Engineer: The target is a GNAT acetyltransferase domain-containing protein from Actinomycetes.

Target sequence: MTLLEVRPLTARDHSAVAAVLSNDNGYAERVLGRPSRLQDVDELMASRPPGTSADQKPSLGLWVDNDLVGVAELMSDFPELGTNYLGVLQIRADCQGQGLARAFHDQIAATFQEARRWRLTVVDTNSDVQGFWERMGYEQTGESRPWNSGSGVEHSVFVMERDAE

Starting binder: MSDDDDQLYRIIVRADGESRTFRVTAREFRRIKRLVLRVARDGDYAALDEFPLPPEIWRLLLDDDVVIAAWPLREDE

Modelled complex:
Amino acid sequence: MTLLEVRPLTARDHSAVAAVLSNDNGYAERVLGRPSRLQDVDELMASRPPGTSADQKPSLGLWVDNDLVGVAELMSDFPELGTNYLGVLQIRADCQGQGLARAFHDQIAATFQEARRWRLTVVDTNSDVQGFWERMGYEQTGESRPWNSGSGVEHSVFVMERDAE
Amino acid sequence: MSDDDDQLYRIIVRADGESRTFRVTAREFRRIKRLVLRVARDGDYAALDEFPLPPEIWRLLLDDDVVIAAWPLREDE
């Protein structure tokens, strides 16, 4: 038996988060136009939209025993009250295909039950993940917009939402 | 030693679409996790008597598909 644990990331986790983000099977290259870098860790753990408090943006880890295998970032009541936005959910590439992303997401949803709705975006160069989110109960809203990763590469993102259960 | 051992946590245990919530210190949570592993790895069911939890919480903790969340509580919670 292995124990799956979800808990907030802290500063002591910085190196482990970097390892998760770098073990990505080329995701950063496809979406950001570059490999992951240490600044991406700081953005995951600290960055937040203007006008939000730190309490609205938990940064979370998924551990299998003592190994960090996944990271997530969410924003409560964003962009509006009653909506929780899932900004990042990433499982280390060598741990994928084991149901960990679903286990991680379901525990997050069980923890933040006050939300009426969950919202996320899918980047066009990562559109294969849409099937996963559909199986999780998300539907495309029809909303799409340009998105720039900061690397100078412009993408489109598609919005998906799910009613809370 | 540090405040970390006495830090109070809200624990959510989830399996099979069910969840239960309880509160323990960081020290107590580490002990509970060791007791779960003694049962799961060694078949040592006497470990369940070493920490009193409701039977429904023990059932979830011992489920093969369990996911545990641990959230630090602020002093005023």
């Amino acid at each position: 038996m292995t124990l799956l644990e979800v808990r907030p990331l802290t500063a002591r986790d910085h190196s482990a988060v970097a390892a998760v983000l770098s073990n990505d099977n080329g995701y950063a290259e496809r979406v950001l136009g570059r490999p992951s870098r240490l600044q991406d860790v700081d953005e995951l753990m600290a960055s937040r939209p203007p006008g939000t408090s730190a309490d609205q943006k938990p940064s979370l880890g998924l551990w299998v025993d003592n190994d960090l295998v996944g990271v997530a970032e969410l924003m409560s009541d964003f962009p509006e009250l009653g909506t929780n936005y899932l900004g990042v959910l990433q499982i280390r590439a060598d741990c994928q295909g084991q149901g960990l992303a679903r286990a991680f997401h379901d525990q997050i949803a069980a923890t933040f039950q006050e939300a009426r709705r969950w919202r996320l975006t899918v980047v066009d160069t990562n559109s294969d993940v849409q099937g996963f989110w559909e199986r999780m109960g998300y539907e495309q809203t029809g909303e799409s917009r340009p998105w720039n990763s900061g690397s100078g590469v412009e993408h489109s993102v598609f919005v998906m939402e799910r009613d809370a259960e | 030693m540090s405040d970390d051992d006495d830090q109070l946590y809200r624990i959510i245990v989830r399996a099979d679409g069910e969840s239960r919530t309880f509160r323990v210190t960081a020290r107590e949570f580490r002990r509970i996790k060791r007791l779960v592993l003694r049962v799961a790895r060694d078949g040592d069911y006497a470990a369940l008597d070493e920490f009193p939890l409701p039977p429904e919480i023990w059932r979830l903790l011992l489920d093969d598909d369990v996911v545990i969340a641990a959230w630090p509580l602020r002093e005023d919670e």

Analyst: Every structure and binding outcome here is computed, and none is measured.

Engineer: Compare the starting binder with a design carrying threonine in place of Ser19 and leucine in place of Ile68. Which binds more tightly?

Analyst: The new design is predicted to, and it becomes the parent. On binder strand 3, Leu68 keeps the backbone hydrogen bonds to target Leu4 and Val6 and adds packing against target Glu5. Thr19, on strand 2, only grazes target Gln113. Binder Asp3 also gains a salt bridge to target Arg12, and binder Arg10 a hydrogen bond to the target's Thr111 backbone. Neither substitution can be credited alone.

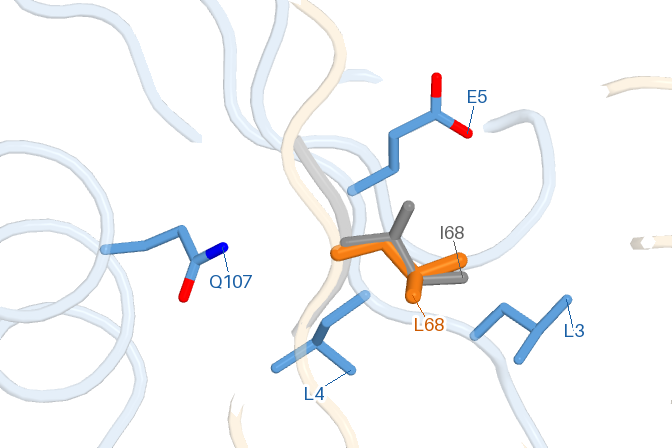
Leucine in place of Ile68 near target Leu3, Leu4, Glu5 and Gln107, with the old side chain gray, the new one orange and target residues blue. Only one of the repeated predictions is pictured each time, with dashes for its possible hydrogen bonds; the description keeps to bonds found in a majority of the models.

Engineer: Does binding improve on the parent with threonine in place of Val13 and valine in place of Leu62?

Analyst: No, predicted binding declines sharply. Val13, on binder strand 1, has no lasting target contact, and threonine merely brushes target Gln107. Shortening Leu62 in helix 3 removes a faint contact with target Met1. Such small changes suggest a disturbance within the binder's own fold.

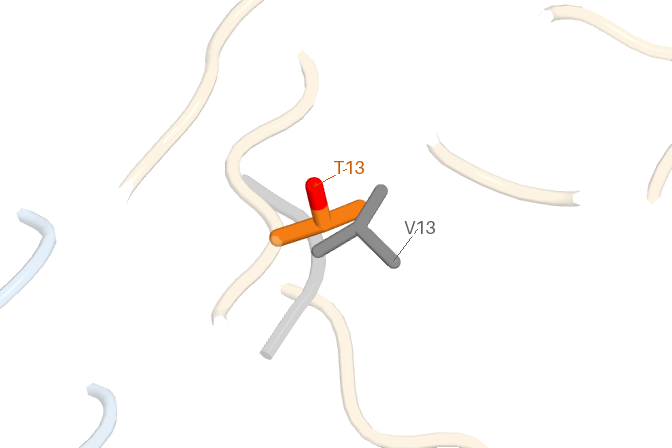
Threonine in place of Val13, with no target residue close enough to draw.

Engineer: Would I regret ordering tryptophan in place of Arg10 with tyrosine in place of Ile12?

Analyst: Probably, as predicted binding gets much worse. Tryptophan loses arginine's hydrogen bond to the target's Thr111 backbone. Tyr12 still rests against that threonine, but the backbone hydrogen bond with target Gln107 disappears. Two aromatic rings may be too bulky where strand 1 meets the target helix.

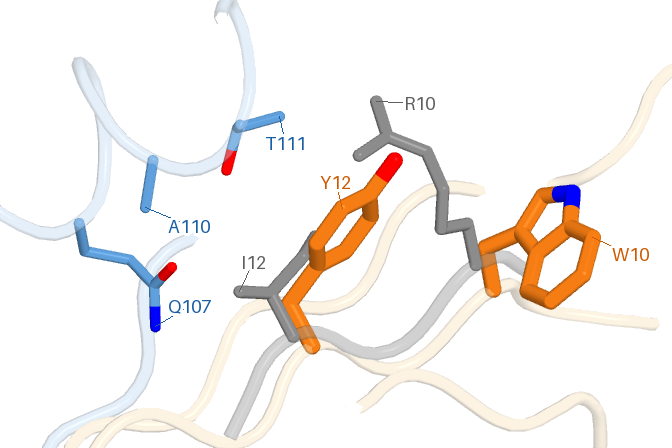
Tryptophan in place of Arg10 and tyrosine in place of Ile12, near target Gln107, Ala110 and Thr111.

Engineer: Rate isoleucine in place of Arg14 with valine in place of Ala69: helps, hurts or neutral?

Analyst: It hurts, in the prediction. Arg14's long side chain lies along target Asp106, Gln107 and Ala110, whereas isoleucine only skims Gln107. Val69 keeps target Gln107 but loses Val6. Binder Ile12 loses its contacts too, suggesting that strand 1 is displaced.

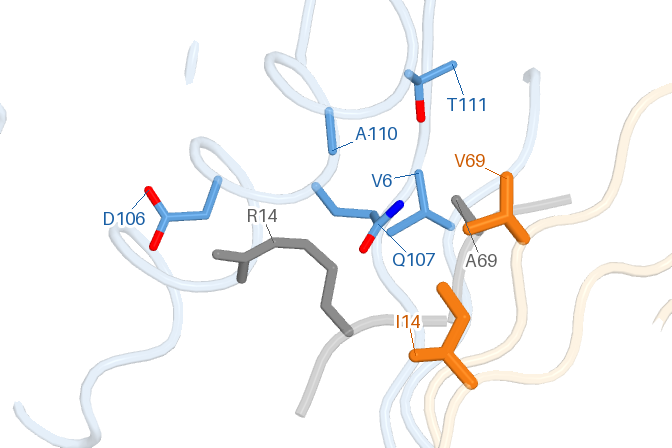
Isoleucine in place of Arg14 and valine in place of Ala69, near target Val6, Asp106, Gln107, Ala110 and Thr111.

Engineer: If leucine in place of Val67 and glutamine in place of Trp71 were the only differences from the parent, would binding stay the same?

Analyst: No, it is expected to decrease. Trp71, on strand 3, covers a largely hydrophobic target patch of Pro8, Pro58, Leu60, Thr111 and Phe112. Polar glutamine retains only Thr111. Leu67 newly reaches target Ala103, but that probably cannot compensate for the uncovered patch.

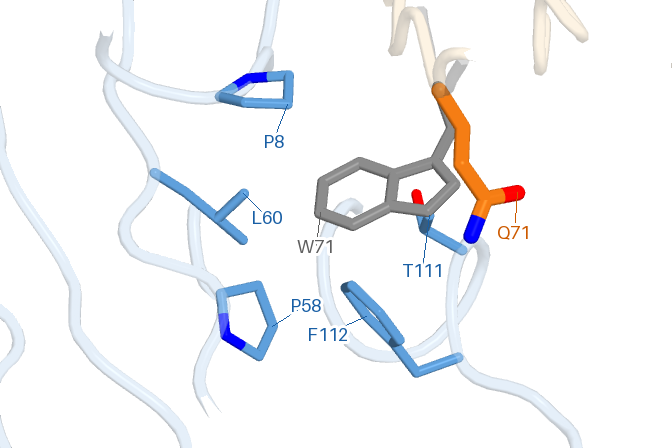
Glutamine in place of Trp71, near target Pro8, Pro58, Leu60, Thr111 and Phe112.

Engineer: Classify binding with threonine in place of Val36 and serine in place of Val67: increased, decreased or unchanged?

Analyst: Decreased, as modelled. In binder helix 1, threonine loosens Val36's contact with target Met1. Ser67 hydrogen-bonds to target Gln107 but gives up valine's packing against that residue and target Leu4. Both substitutions trade nonpolar contact for a hydroxyl, apparently a poor exchange.

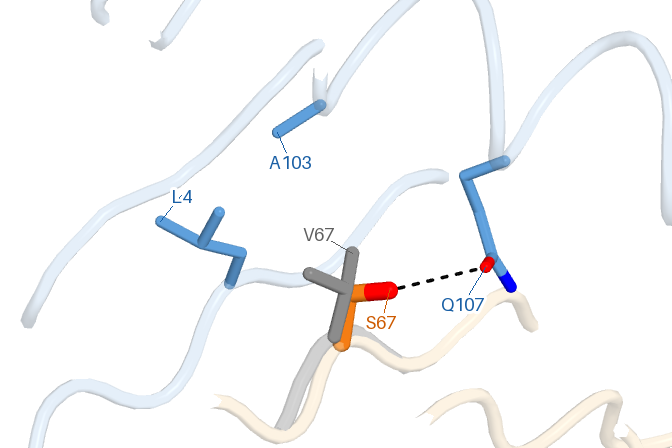
Serine in place of Val67, near target Leu4, Ala103 and Gln107.

Engineer: Which binds more tightly, the parent or a design with methionine in place of Ala69 and arginine in place of Ala70?

Analyst: The parent is predicted to. Met69 adds contact with target Thr111, and Arg70 forms a salt bridge with target Glu5, but it also crowds the positively charged target Arg7. Binder Asp3, Arg10 and Leu68 each lose a contact. Repulsion and bulk may outweigh the gains.

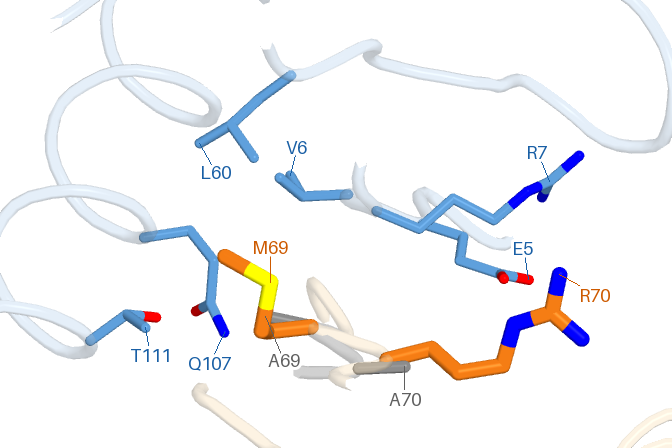
Methionine in place of Ala69 and arginine in place of Ala70, near target Glu5, Val6, Arg7, Leu60, Gln107 and Thr111.

Engineer: Is binding improved by glutamine in place of Arg14 and tryptophan in place of Ala70?

Analyst: No, computed binding falls steeply. Gln14 keeps target Asp106 and Gln107 but loses Ala110. Trp70 preserves the backbone pairing with target Val6 and leans against target Arg7, yet binder Pro72 leaves target Pro8 and binder Phe29 leaves target Glu5. The ring may disturb neighbouring packing, though its effect isn't isolated.

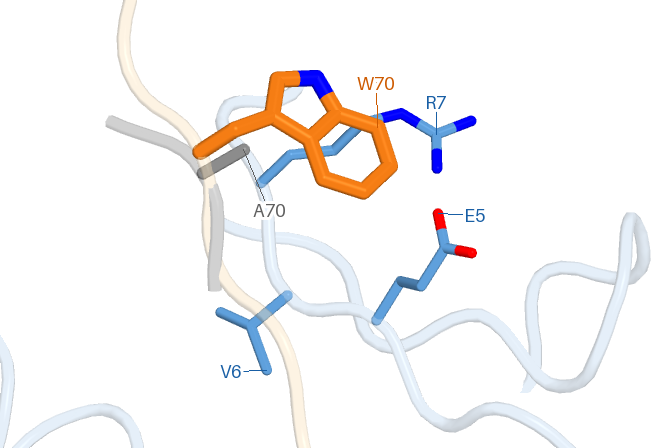
Tryptophan in place of Ala70, near target Glu5, Val6 and Arg7.

Engineer: Is leucine in place of Val67 with valine in place of Leu68 an order I'd regret?

Analyst: Probably, since predicted binding is far weaker. Leu67 adds target Ala103, and Val68 keeps both the backbone pairing and the contact with target Glu5. Binder Arg10 and Phe29 lose contacts, but these changes don't readily explain so large a drop.

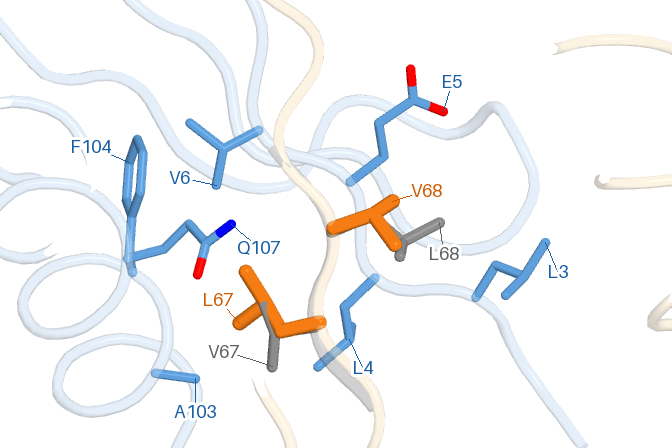
Leucine in place of Val67 and valine in place of Leu68, near target Leu3, Leu4, Glu5, Val6, Ala103, Phe104 and Gln107.

Engineer: Does threonine in place of Ile12 with valine in place of Leu68 help, hurt or do neither?

Analyst: It is predicted to hurt. Thr12 keeps the backbone hydrogen bond with target Gln107 but loses isoleucine's packing against target Thr111. Val68 adds contact with target Leu3, so the smaller, more polar residue at 12 is the likelier cause.

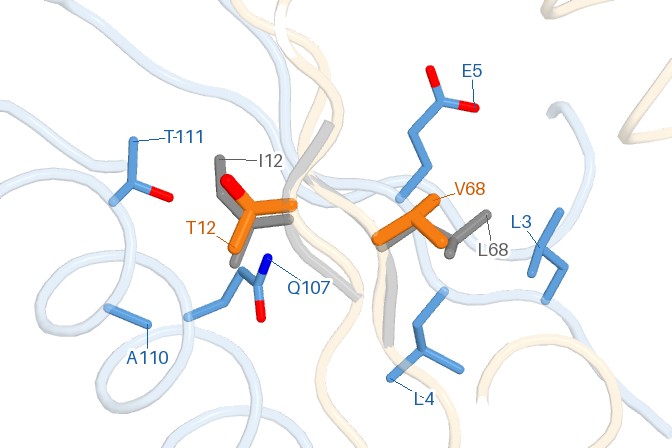
Threonine in place of Ile12 and valine in place of Leu68, near target Leu3, Leu4, Glu5, Gln107, Ala110 and Thr111.

Engineer: With only glutamate in place of Ser2 and tyrosine in place of Arg74, would binding match the parent's?

Analyst: No, it would be expected to decrease. Both sit in binder loops. Glu2 makes only glancing contact with target Arg12, while uncharged tyrosine gives up Arg74's salt bridge with target Asp55 and finds no replacement. That lost charge pair plausibly contributes.

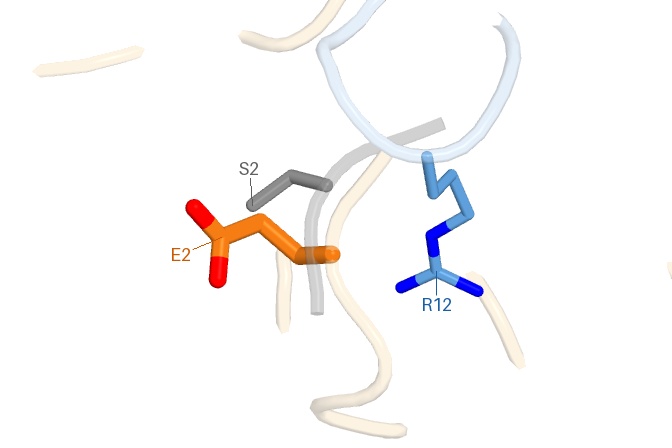
Glutamate in place of Ser2, near target Arg12.

Engineer: How would you classify the effect on binding of lysine in place of Leu62 and valine in place of Ala69?

Analyst: Greatly decreased, in the prediction. Lysine loses the light touch on target Met1 and may disrupt the binder's own packing. Val69 only brushes target Val6, Gln107 and Thr111, and binder Ile12 again loses its contacts. A branched residue at 69 may hold the surfaces apart.

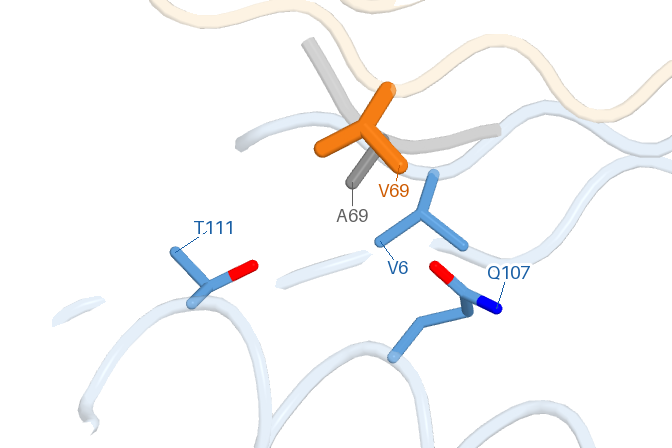
Valine in place of Ala69, near target Val6, Gln107 and Thr111.

Engineer: Compare the parent with a design carrying threonine in place of Val13 and asparagine in place of Ala70. Which binds better?

Analyst: The parent, by a wide predicted margin. The variant cannot be placed reliably on the target, so its contacts offer no explanation. In the parent, Ala70 pairs with target Val6. Asparagine generally suits strands poorly, but Thr13 also appears in an earlier steep decline.

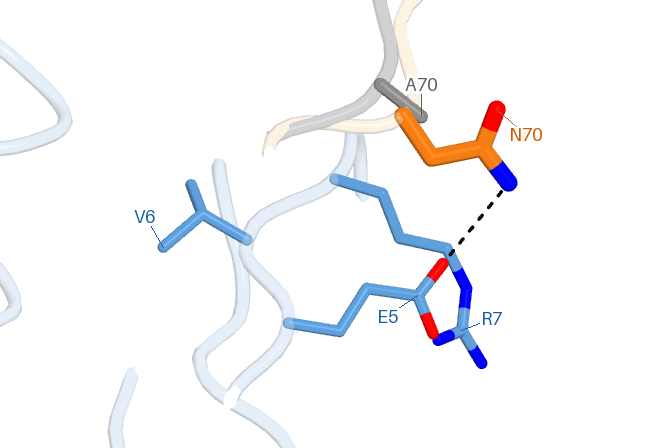
Asparagine in place of Ala70, near target Glu5, Val6 and Arg7.

Engineer: Does binding improve with glutamine in place of Asp3 and leucine in place of Ala40?

Analyst: No, modelled binding declines. Neutral glutamine cannot keep Asp3's salt bridge to target Arg12. Leu40, in helix 1, contacts target Met1 as alanine does, but binder Val36 loses its hold there. The larger side chain seems to displace a contact rather than add one.

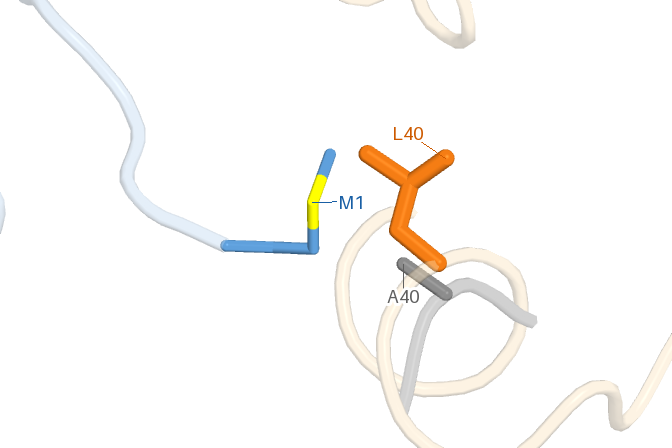
Leucine in place of Ala40, near target Met1.

Engineer: Would I regret ordering valine in place of Leu68 with methionine in place of Trp71?

Analyst: No, predicted binding improves, and this design becomes the parent. Val68 keeps the backbone pairing and touches both target Leu3 and Glu5. Met71 gives up target Pro58 and Phe112 but, unlike glutamine, retains Pro8 and Leu60 alongside Thr111. A flexible hydrophobic chain may fit this patch more comfortably. Binder Arg10's hydrogen bond and Phe29's contact disappear, so neither seems essential. Val68 also occurs in designs predicted to be weaker, and neither substitution is isolated.

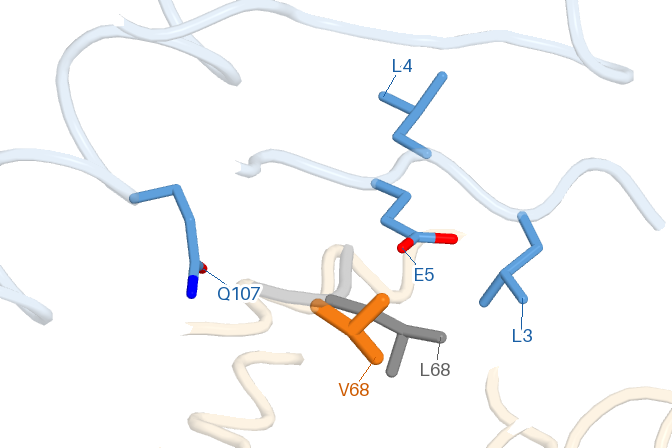
Valine in place of Leu68, near target Leu3, Leu4, Glu5 and Gln107.

Engineer: Against this parent, rate lysine in place of Arg14 with glutamine in place of Leu61.

Analyst: It hurts badly, as computed. Lysine keeps the charge but shifts from target Asp106 to Ala110. Gln61, in helix 3, loses leucine's faint contact with target Met1, and so does binder Val36 lose its packing there. Arginine's shape may matter, or a polar residue may unsettle the helix.

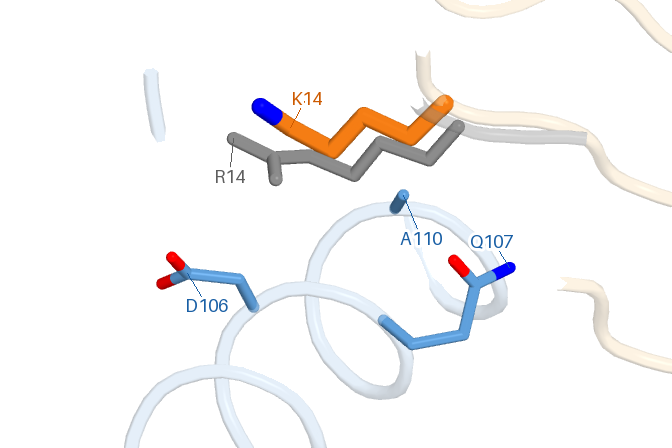
Lysine in place of Arg14, near target Asp106, Gln107 and Ala110.

Engineer: If isoleucine in place of Val67 and valine in place of Ala69 were the only changes, would binding hold steady?

Analyst: No, it is predicted to decrease. Ile67 matches valine's contacts with target Leu4 and Gln107, while Val69 keeps target Val6 but loses Gln107. Binder Ile12 loses its hydrogen bond to that glutamine, as in every design with Val69, which suggests crowding.

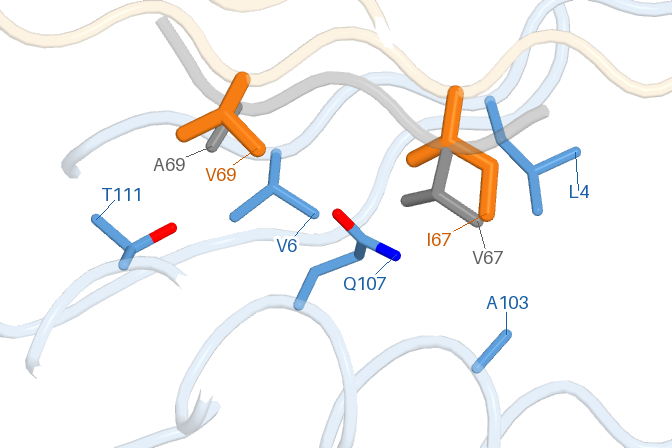
Isoleucine in place of Val67 and valine in place of Ala69, near target Leu4, Val6, Ala103, Gln107 and Thr111.

Engineer: Which design is best overall?

Analyst: The predictions favor the current parent, which has a confidently modelled interface. Relative to the start, it carries threonine in place of Ser19, valine in place of Ile68 and methionine in place of Trp71.

Final binder: MSDDDDQLYRIIVRADGETRTFRVTAREFRRIKRLVLRVARDGDYAALDEFPLPPEIWRLLLDDDVVVAAMPLREDE

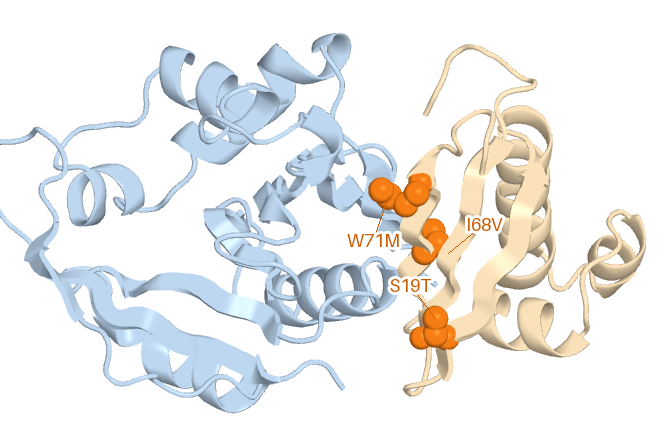
The final complex, with the target pale blue, the binder pale orange and side chains that differ from the start as orange spheres.

Engineer: What does this target want from a binder?

Analyst: The predictions favor a binder strand that pairs, through positions 68 and 70, with the backbone of target Leu4 and Val6. That strand does best with valines at 67 and 68, small alanines at 69 and 70, and hydrophobic methionine at 71, with Pro72 against target Pro8. Binder Ile12 and Arg14 meet the target helix around Asp106, Gln107 and Thr111, while nonpolar Val36 and Ala40 cover target Met1. Binder Asp3, Lys33 and Arg74 supply charges opposite target Arg12, Glu5 and Asp55.

With the caution that every substitution comes paired, the predictions argue against bulk at binder positions 69 and 70, polar residues at 12, 36, 67 and 71, and removing those salt bridges. They also favor keeping binder Val13, Leu61 and Leu62, which may support the fold despite making little contact with the target.